User: The target is the Fe(2+)-trafficking protein from a Chloroflexota bacterium.

Target sequence: MHWSRCGGGRDRGRAHAGGTITGTLEIVCRRCGQRKQAFASAPLPGKWGAIVREQTCPDCWREWVDEQTRVINHEHLQPSQPAHRAVLYERMAAFLKLER

Starting minibinder: QNRIHNYVWFMVGYIVDLAREDKRATLKKIKRFMRKLRRALKEHPEEAPVINEALRMLSAFARKLEREIAAQ

The predicted pose of the binder on its target:
């Protein structure tokens, strides 16, 4: 169901892209405002991963993965370019309402 | 465009950015991420083209980091 097990295009099977959910830890998601089960393992490594694990529910993360496609296509971004990746990081933070 | 293609390339680029801060720590994260991709390849063979391309790029990047570390 999460990314490592659900690399396909099925929305219902991809709710947890790149992260895992186990345990009972809950957070209040900054994007949707709802109390949700947190990722047990962040969908990214590093500082962004720690932020996302603490502030983003898996459903809103999946919405970011979908939104990312729209941003890349509409703004003609190439993830191979560092400046375009910086744009994607800022769009991720804005979309998910992340506190940094 | 393919949603999974965009996400995989985003993740590869993010790993490249992490390496600028700590090459040794990122090398470990690359190896862990590649294991996850190999597992995903078995579970989702329909995504094989993008997963194999990512594995190839990450493998090349890991070798580059190893050379840079050895040159220090």
């Amino acid at each position: 169901m999460h990314w490592s097990r659900c690399g396909g295009g099925r929305d219902r099977g991809r709710a947890h892209a790149g992260g895992t959910i186990t345990g009972t830890l809950e957070i209040v998601c900054r994007r949707c405002g709802q109390r949700k089960q947190a990722f047990a393992s962040a969908p990214l490594p590093g500082k962004w991963g720690a932020i996302v694990r603490e502030q983003t529910c898996p459903d809103c993360w999946r919405e970011w993965v979908d939104e990312q496609t729209r941003v890349i296509n509409h703004e003609h971004l190439q993830p191979s370019q560092p400046a375009h990746r910086a744009v994607l990081y800022e769009r991720m933070a804005a979309f998910l309402k992340l506190e940094r | 465009q393919n949603r999974i293609h965009n996400y995989v390339w985003f993740m590869v680029g993010y790993i490249v950015d992490l390496a600028r801060e700590d090459k040794r720590a990122t090398l470990k994260k690359i190896k862990r991420f590649m294991r996850k991709l190999r597992r995903a390849l078995k579970e989702h063979p329909e995504e094989a083209p993008v997963i194999n391309e990512a594995l190839r790029m990450l493998s090349a990047f890991a070798r580059k980091l190893e050379r840079e570390i050895a040159a220090q």

All structures and binding outcomes here are computed predictions, not measurements.

Does Y14→W strengthen the binder's hold on the target?

Reply: No, predicted binding gets far weaker. On the binder's first helix, Y14 rests against target L44, P45, W48 and Y89 and hydrogen-bonds to the P45 backbone. With tryptophan, no reliable complex emerges, perhaps because the larger ring does not fit. The starting design remains the reference, the best so far.

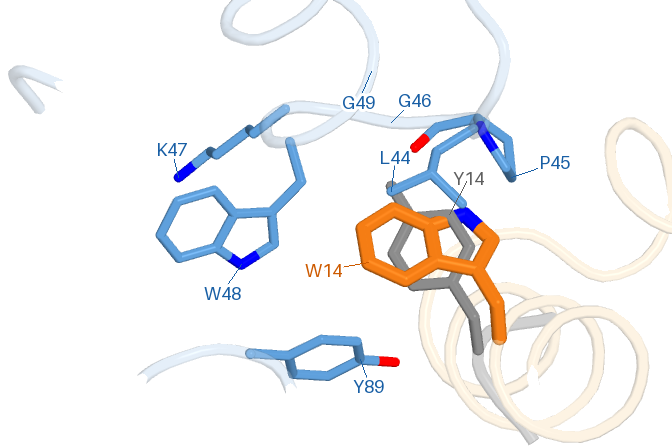
Y14→W near target L44, P45, W48 and Y89, with the old side chain gray, the new one orange and target residues blue. Each close-up shows one of several predicted models, with close polar atoms joined by dashes; the text counts only contacts that most of the models share.

User: Does W9→F leave binding unchanged?

Reply: No, predicted binding drops sharply. W9, on the first helix, only grazes target P79, yet the phenylalanine variant cannot be placed with confidence. That marginal contact does not explain the loss.

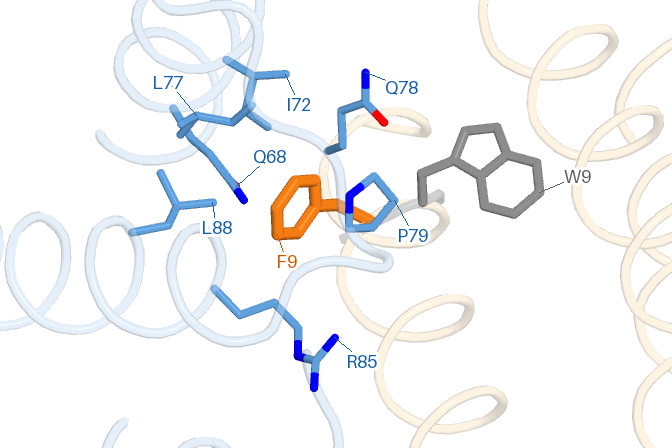
W9→F near target I72, Q78, P79 and R85.

User: Tell me whether Q1→F + N6→Q binds better or worse than the reference.

Reply: Far worse, by prediction. At the binder's tip, Q1 brushes target T69 and N73, while first-helix N6 lies against target I72. The variant has no dependable bound structure, and neither replacement can be blamed alone.

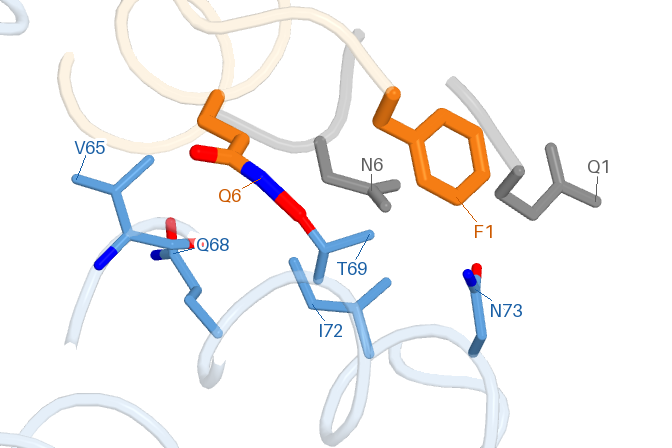
Q1→F + N6→Q near target T69, I72 and N73.

User: What verdict would you give W9→R + L18→A?

Reply: Favourable; predicted binding goes up. Binder R9 settles against target P79, which tryptophan hardly reached, possibly because arginine is more flexible. Further along the first helix, A18 keeps leucine's contact with target P45, and binder Y7 gains one with target A17. The credit cannot be divided, and both replacements enter the reference.

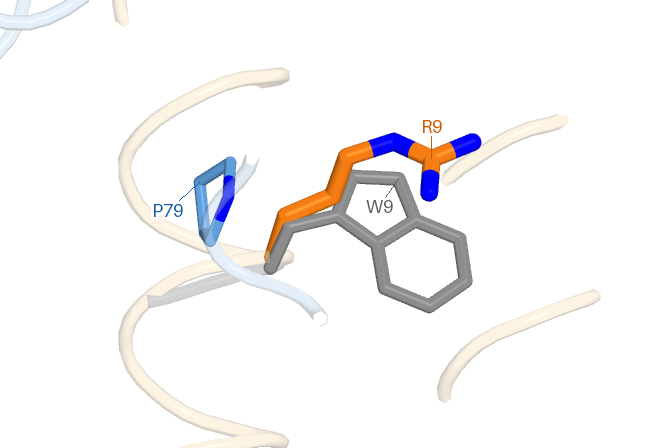
W9→R beside target P79.

User: Predict the consequence of G13→S + D17→N for target engagement.

Reply: Probably much weaker engagement. In the first helix, the G13 backbone hydrogen-bonds to target R85, while D17 forms a salt bridge with that arginine and a hydrogen bond with target Y89. The variant finds no convincing placement. Losing the negative charge or crowding the glycine site could each be responsible.

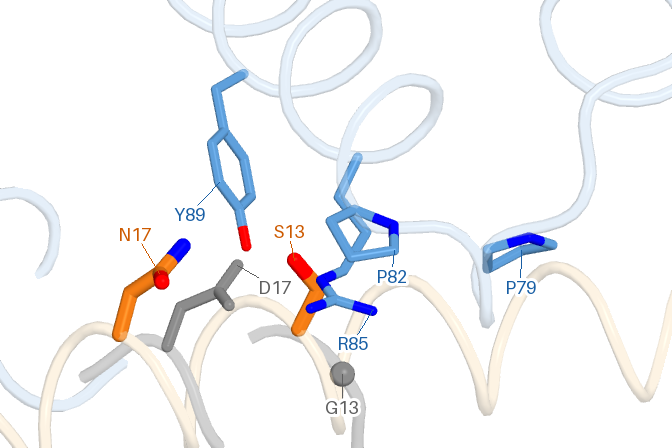
G13→S + D17→N, laid onto the reference's pose, near target P79, R85 and Y89.

User: Would swapping the reference for the N6→Y + G13→Q variant improve our hit?

Reply: No, a large predicted setback. Binder N6 hydrogen-bonds to target T69 and touches I72, and binder G13 bonds to target R85 through its backbone. Both replacements add bulk at close contacts, which may be why no reliable complex appears.

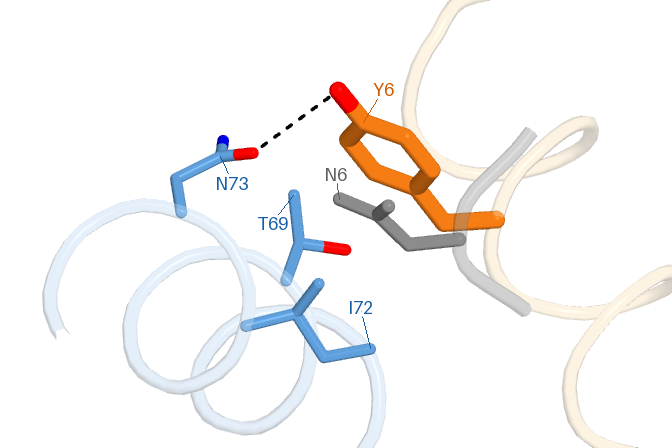
N6→Y near target T69, I72 and N73.

User: Does E21→I strengthen the binder's hold?

Reply: No, modelled binding gets weaker. First-helix E21 lies against target K47 and hydrogen-bonds to its backbone. Isoleucine's side chain cannot make that bond and keeps no steady contact. Binder N6 also loses its bond to target T69, and binder Y7 its contacts with target A17.

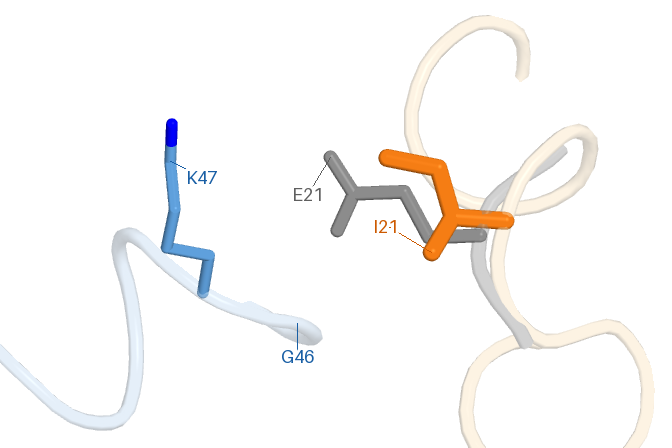
E21→I near target G46 and K47.

User: Does Y14→A leave binding unchanged?

Reply: No, predicted binding rises greatly. Alanine gives up tyrosine's hydrogen bond and touches only target P45. Meanwhile, binder F10 gains packing against target L44 and R85, and binder D17 against R85, although the N6 bond to target T69 and the Y7 contacts with target A17 disappear. Given tryptophan's result, a small residue here plausibly lets the helix seat better. A14 joins the reference.

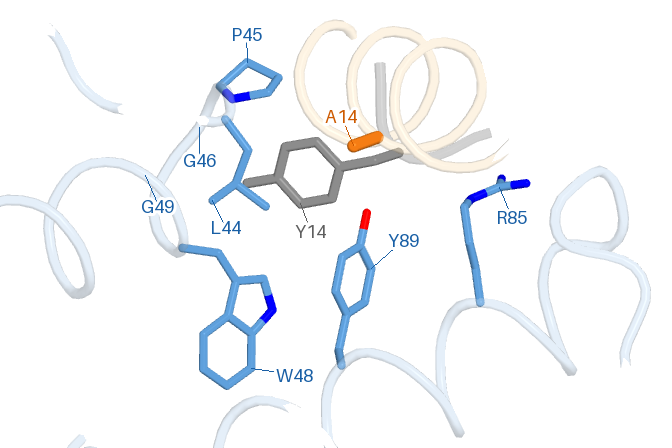
Y14→A near target L44, P45, W48, R85 and Y89.

User: Tell me whether R9→K binds better or worse than the reference.

Reply: Neither; predicted binding looks about equal. Lysine leans on target P79 as arginine does, suggesting that either long, flexible, positive side chain serves. R9 stays.

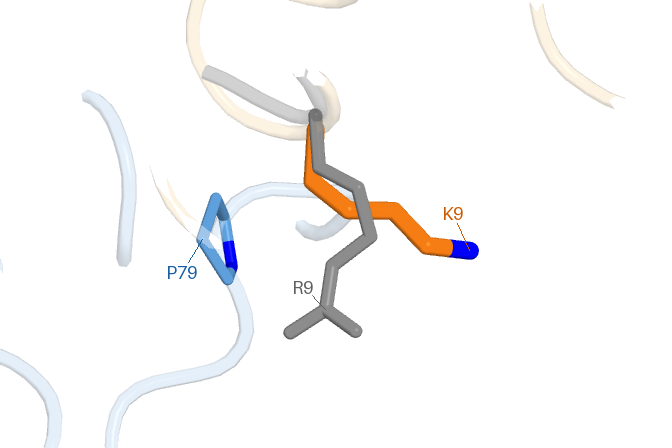
R9→K beside target P79.

User: What is your verdict on H44→N?

Reply: Neutral; computed binding is flat. H44 sits in a binder loop without a lasting target contact, and asparagine merely skims target M1. The reference keeps H44.

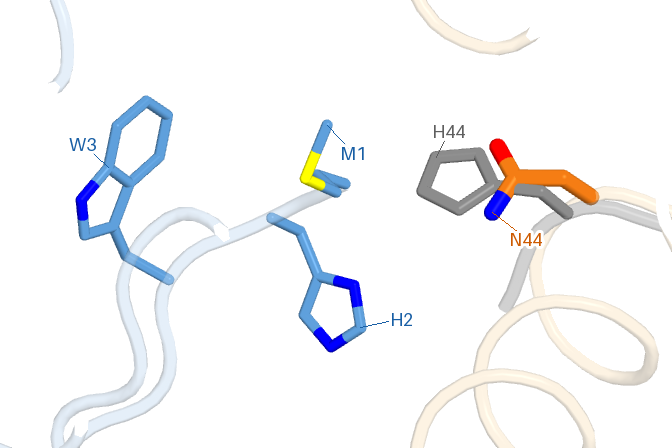
H44→N near target M1, H2 and W3.

User: Predict what R3→N + K29→Q does to engagement.

Reply: Probably no change. On the first helix, position 3 trades a salt bridge with target D66 for a hydrogen bond and packing with target T69. On the second, Q29 touches target P45 as lysine does. The exchanges may balance out, and neither is kept.

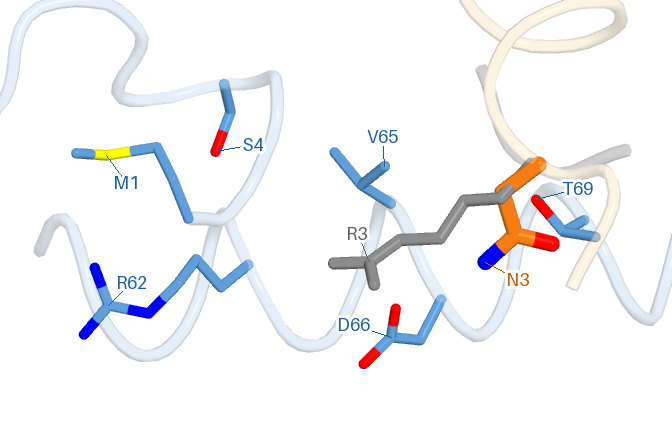
R3→N near target V65, D66 and T69.

User: Would moving to G13→Y + E21→D improve our hit?

Reply: No, the prediction is a major setback. Binder Y13 contacts target P79, S80 and R85, but glycine's backbone bond to R85 is gone, as is binder F10's contact with it. The shorter D21 still touches target K47 without bonding to its backbone. Every step that enlarges G13 has fared badly, suggesting tight space, though each included a second replacement.

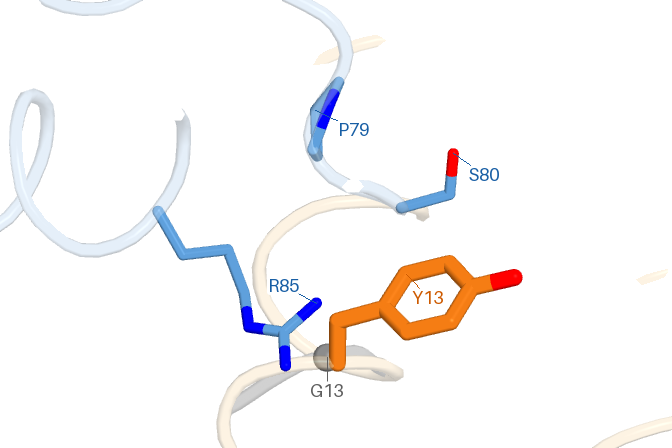
G13→Y near target P79, S80 and R85.

User: Does K29→F tighten the binder's hold?

Reply: Yes, it strengthens predicted binding. Where lysine meets only target P45, phenylalanine spreads across P43, L44 and P45, and nearby binder R32 gains contact with target S41. An aromatic ring likely suits this nonpolar, proline-rich stretch of loop. F29 is carried forward.

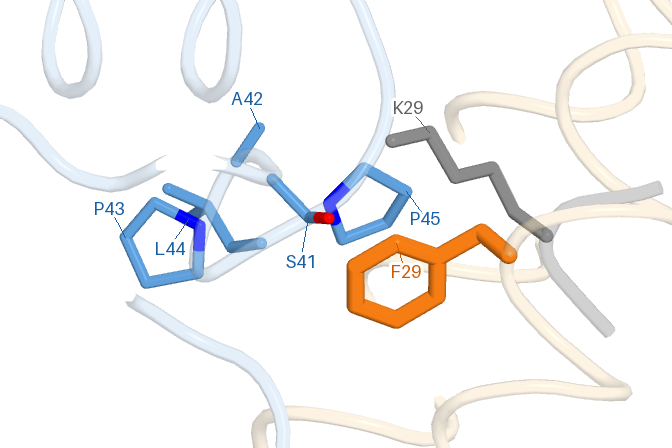
K29→F beside the target loop from S41 to P45.

User: Does R32→L + R39→F leave binding unchanged?

Reply: Yes, essentially unchanged in the prediction. Both sit on the second helix. Leucine loosens position 32's contact with target S41, and position 39 has no stable partner either way, so both seem peripheral. The reference stands.

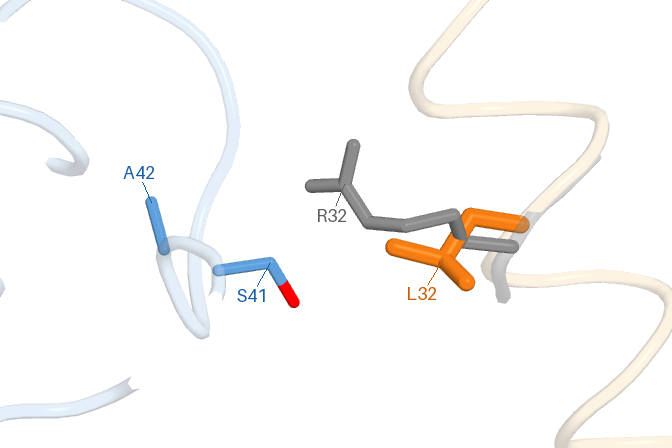
R32→L near target S41 and A42.

User: Is N6→V better or worse than the reference?

Reply: Neither; expected binding is about equal. Valine preserves asparagine's packing against target I72, and binder Q1 gains a backbone hydrogen bond to target N73. A compact nonpolar residue appears tolerated, but N6 stays.

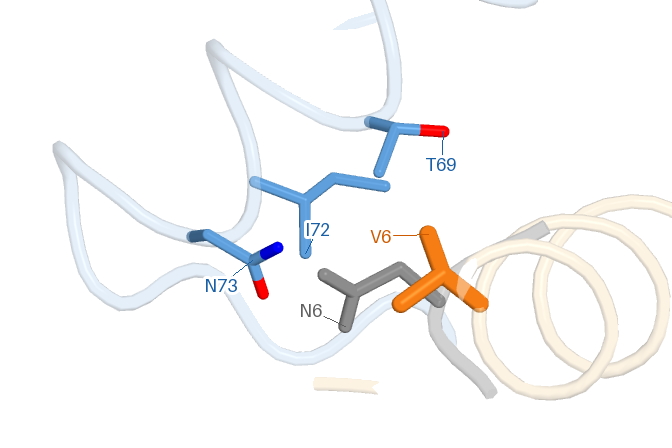
N6→V near target T69, I72 and N73.

User: How would you judge E21→R?

Reply: Neutral; predicted binding is flat. In this reference, binder E21 only grazes target K47, so there may be little to lose. Arginine brings a like charge near that lysine without evident cost and is not adopted.

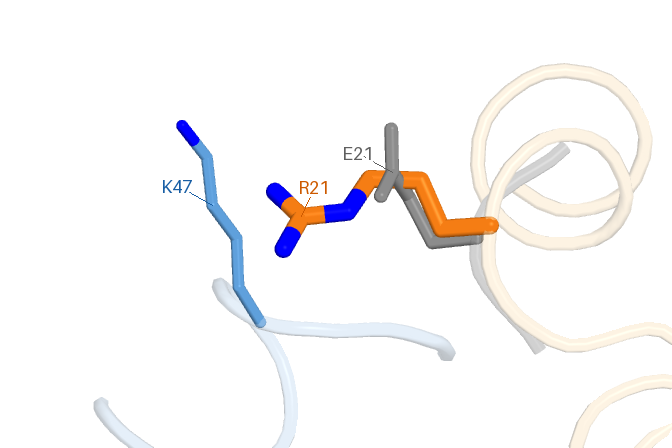
E21→R beside target K47.

User: Predict the consequence of N2→S + A40→M.

Reply: Probably stronger engagement. In the binder's opening loop, position 2 shifts from brushing target N73 to brushing T69, while second-helix M40 loses alanine's contact with target W3. Those changes hardly explain the gain, which may be indirect: binder Q1 adds a backbone bond to target N73, and binder N6 adds a hydrogen bond and packing with target T69. Both replacements are kept, their separate effects unknown.

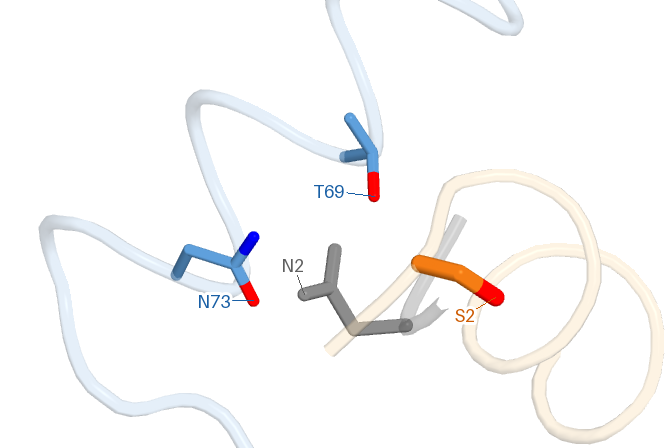
N2→S near target T69 and N73.

User: Which design ranks best overall, and what does this target want?

Reply: The best carries N2→S + W9→R + Y14→A + L18→A + K29→F + A40→M and is predicted to bind far better than the start.

Its sequence: QSRIHNYVRFMVGAIVDAAREDKRATLKFIKRFMRKLRRMLKEHPEEAPVINEALRMLSAFARKLEREIAAQ

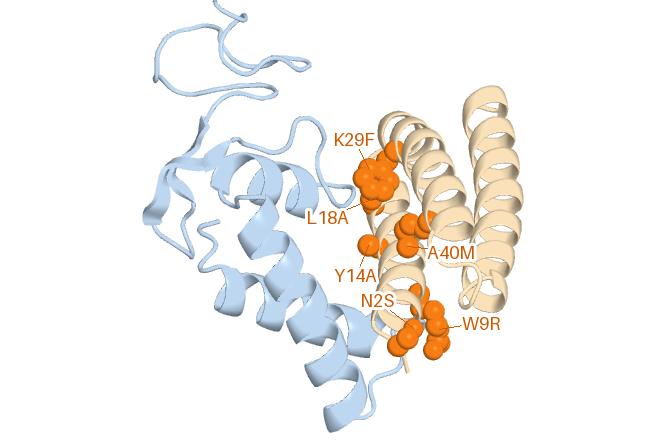
The whole final complex, with the target pale blue, the binder pale orange and side chains that differ from the start as orange spheres.

The predictions favour a first helix that sits close to the target. At its centre, aromatic F10 lies against target Q68, R85, L88 and Y89, acidic D17 pairs with target R85 and Y89, and the G13 backbone also bonds to R85. Binder Y7 and M11 cover target V65 and L44, though they, like F10, are never varied.

Facing target P45, the favoured arrangement is alanine at binder position 14, with alanine also accommodated at 18, and an aromatic ring at 29. Binder position 9 suits arginine or lysine against target P79, and position 6 a compact asparagine or valine against target I72. Binder positions 3, 32, 39 and 44 appear more forgiving.

The predictions disfavour large aromatics at 14, phenylalanine at 9, and isoleucine at 21 when glutamate there bonds to target K47. On the less certain evidence of paired replacements, they also argue against enlarging G13, adding bulk at 6 or removing the charge of D17.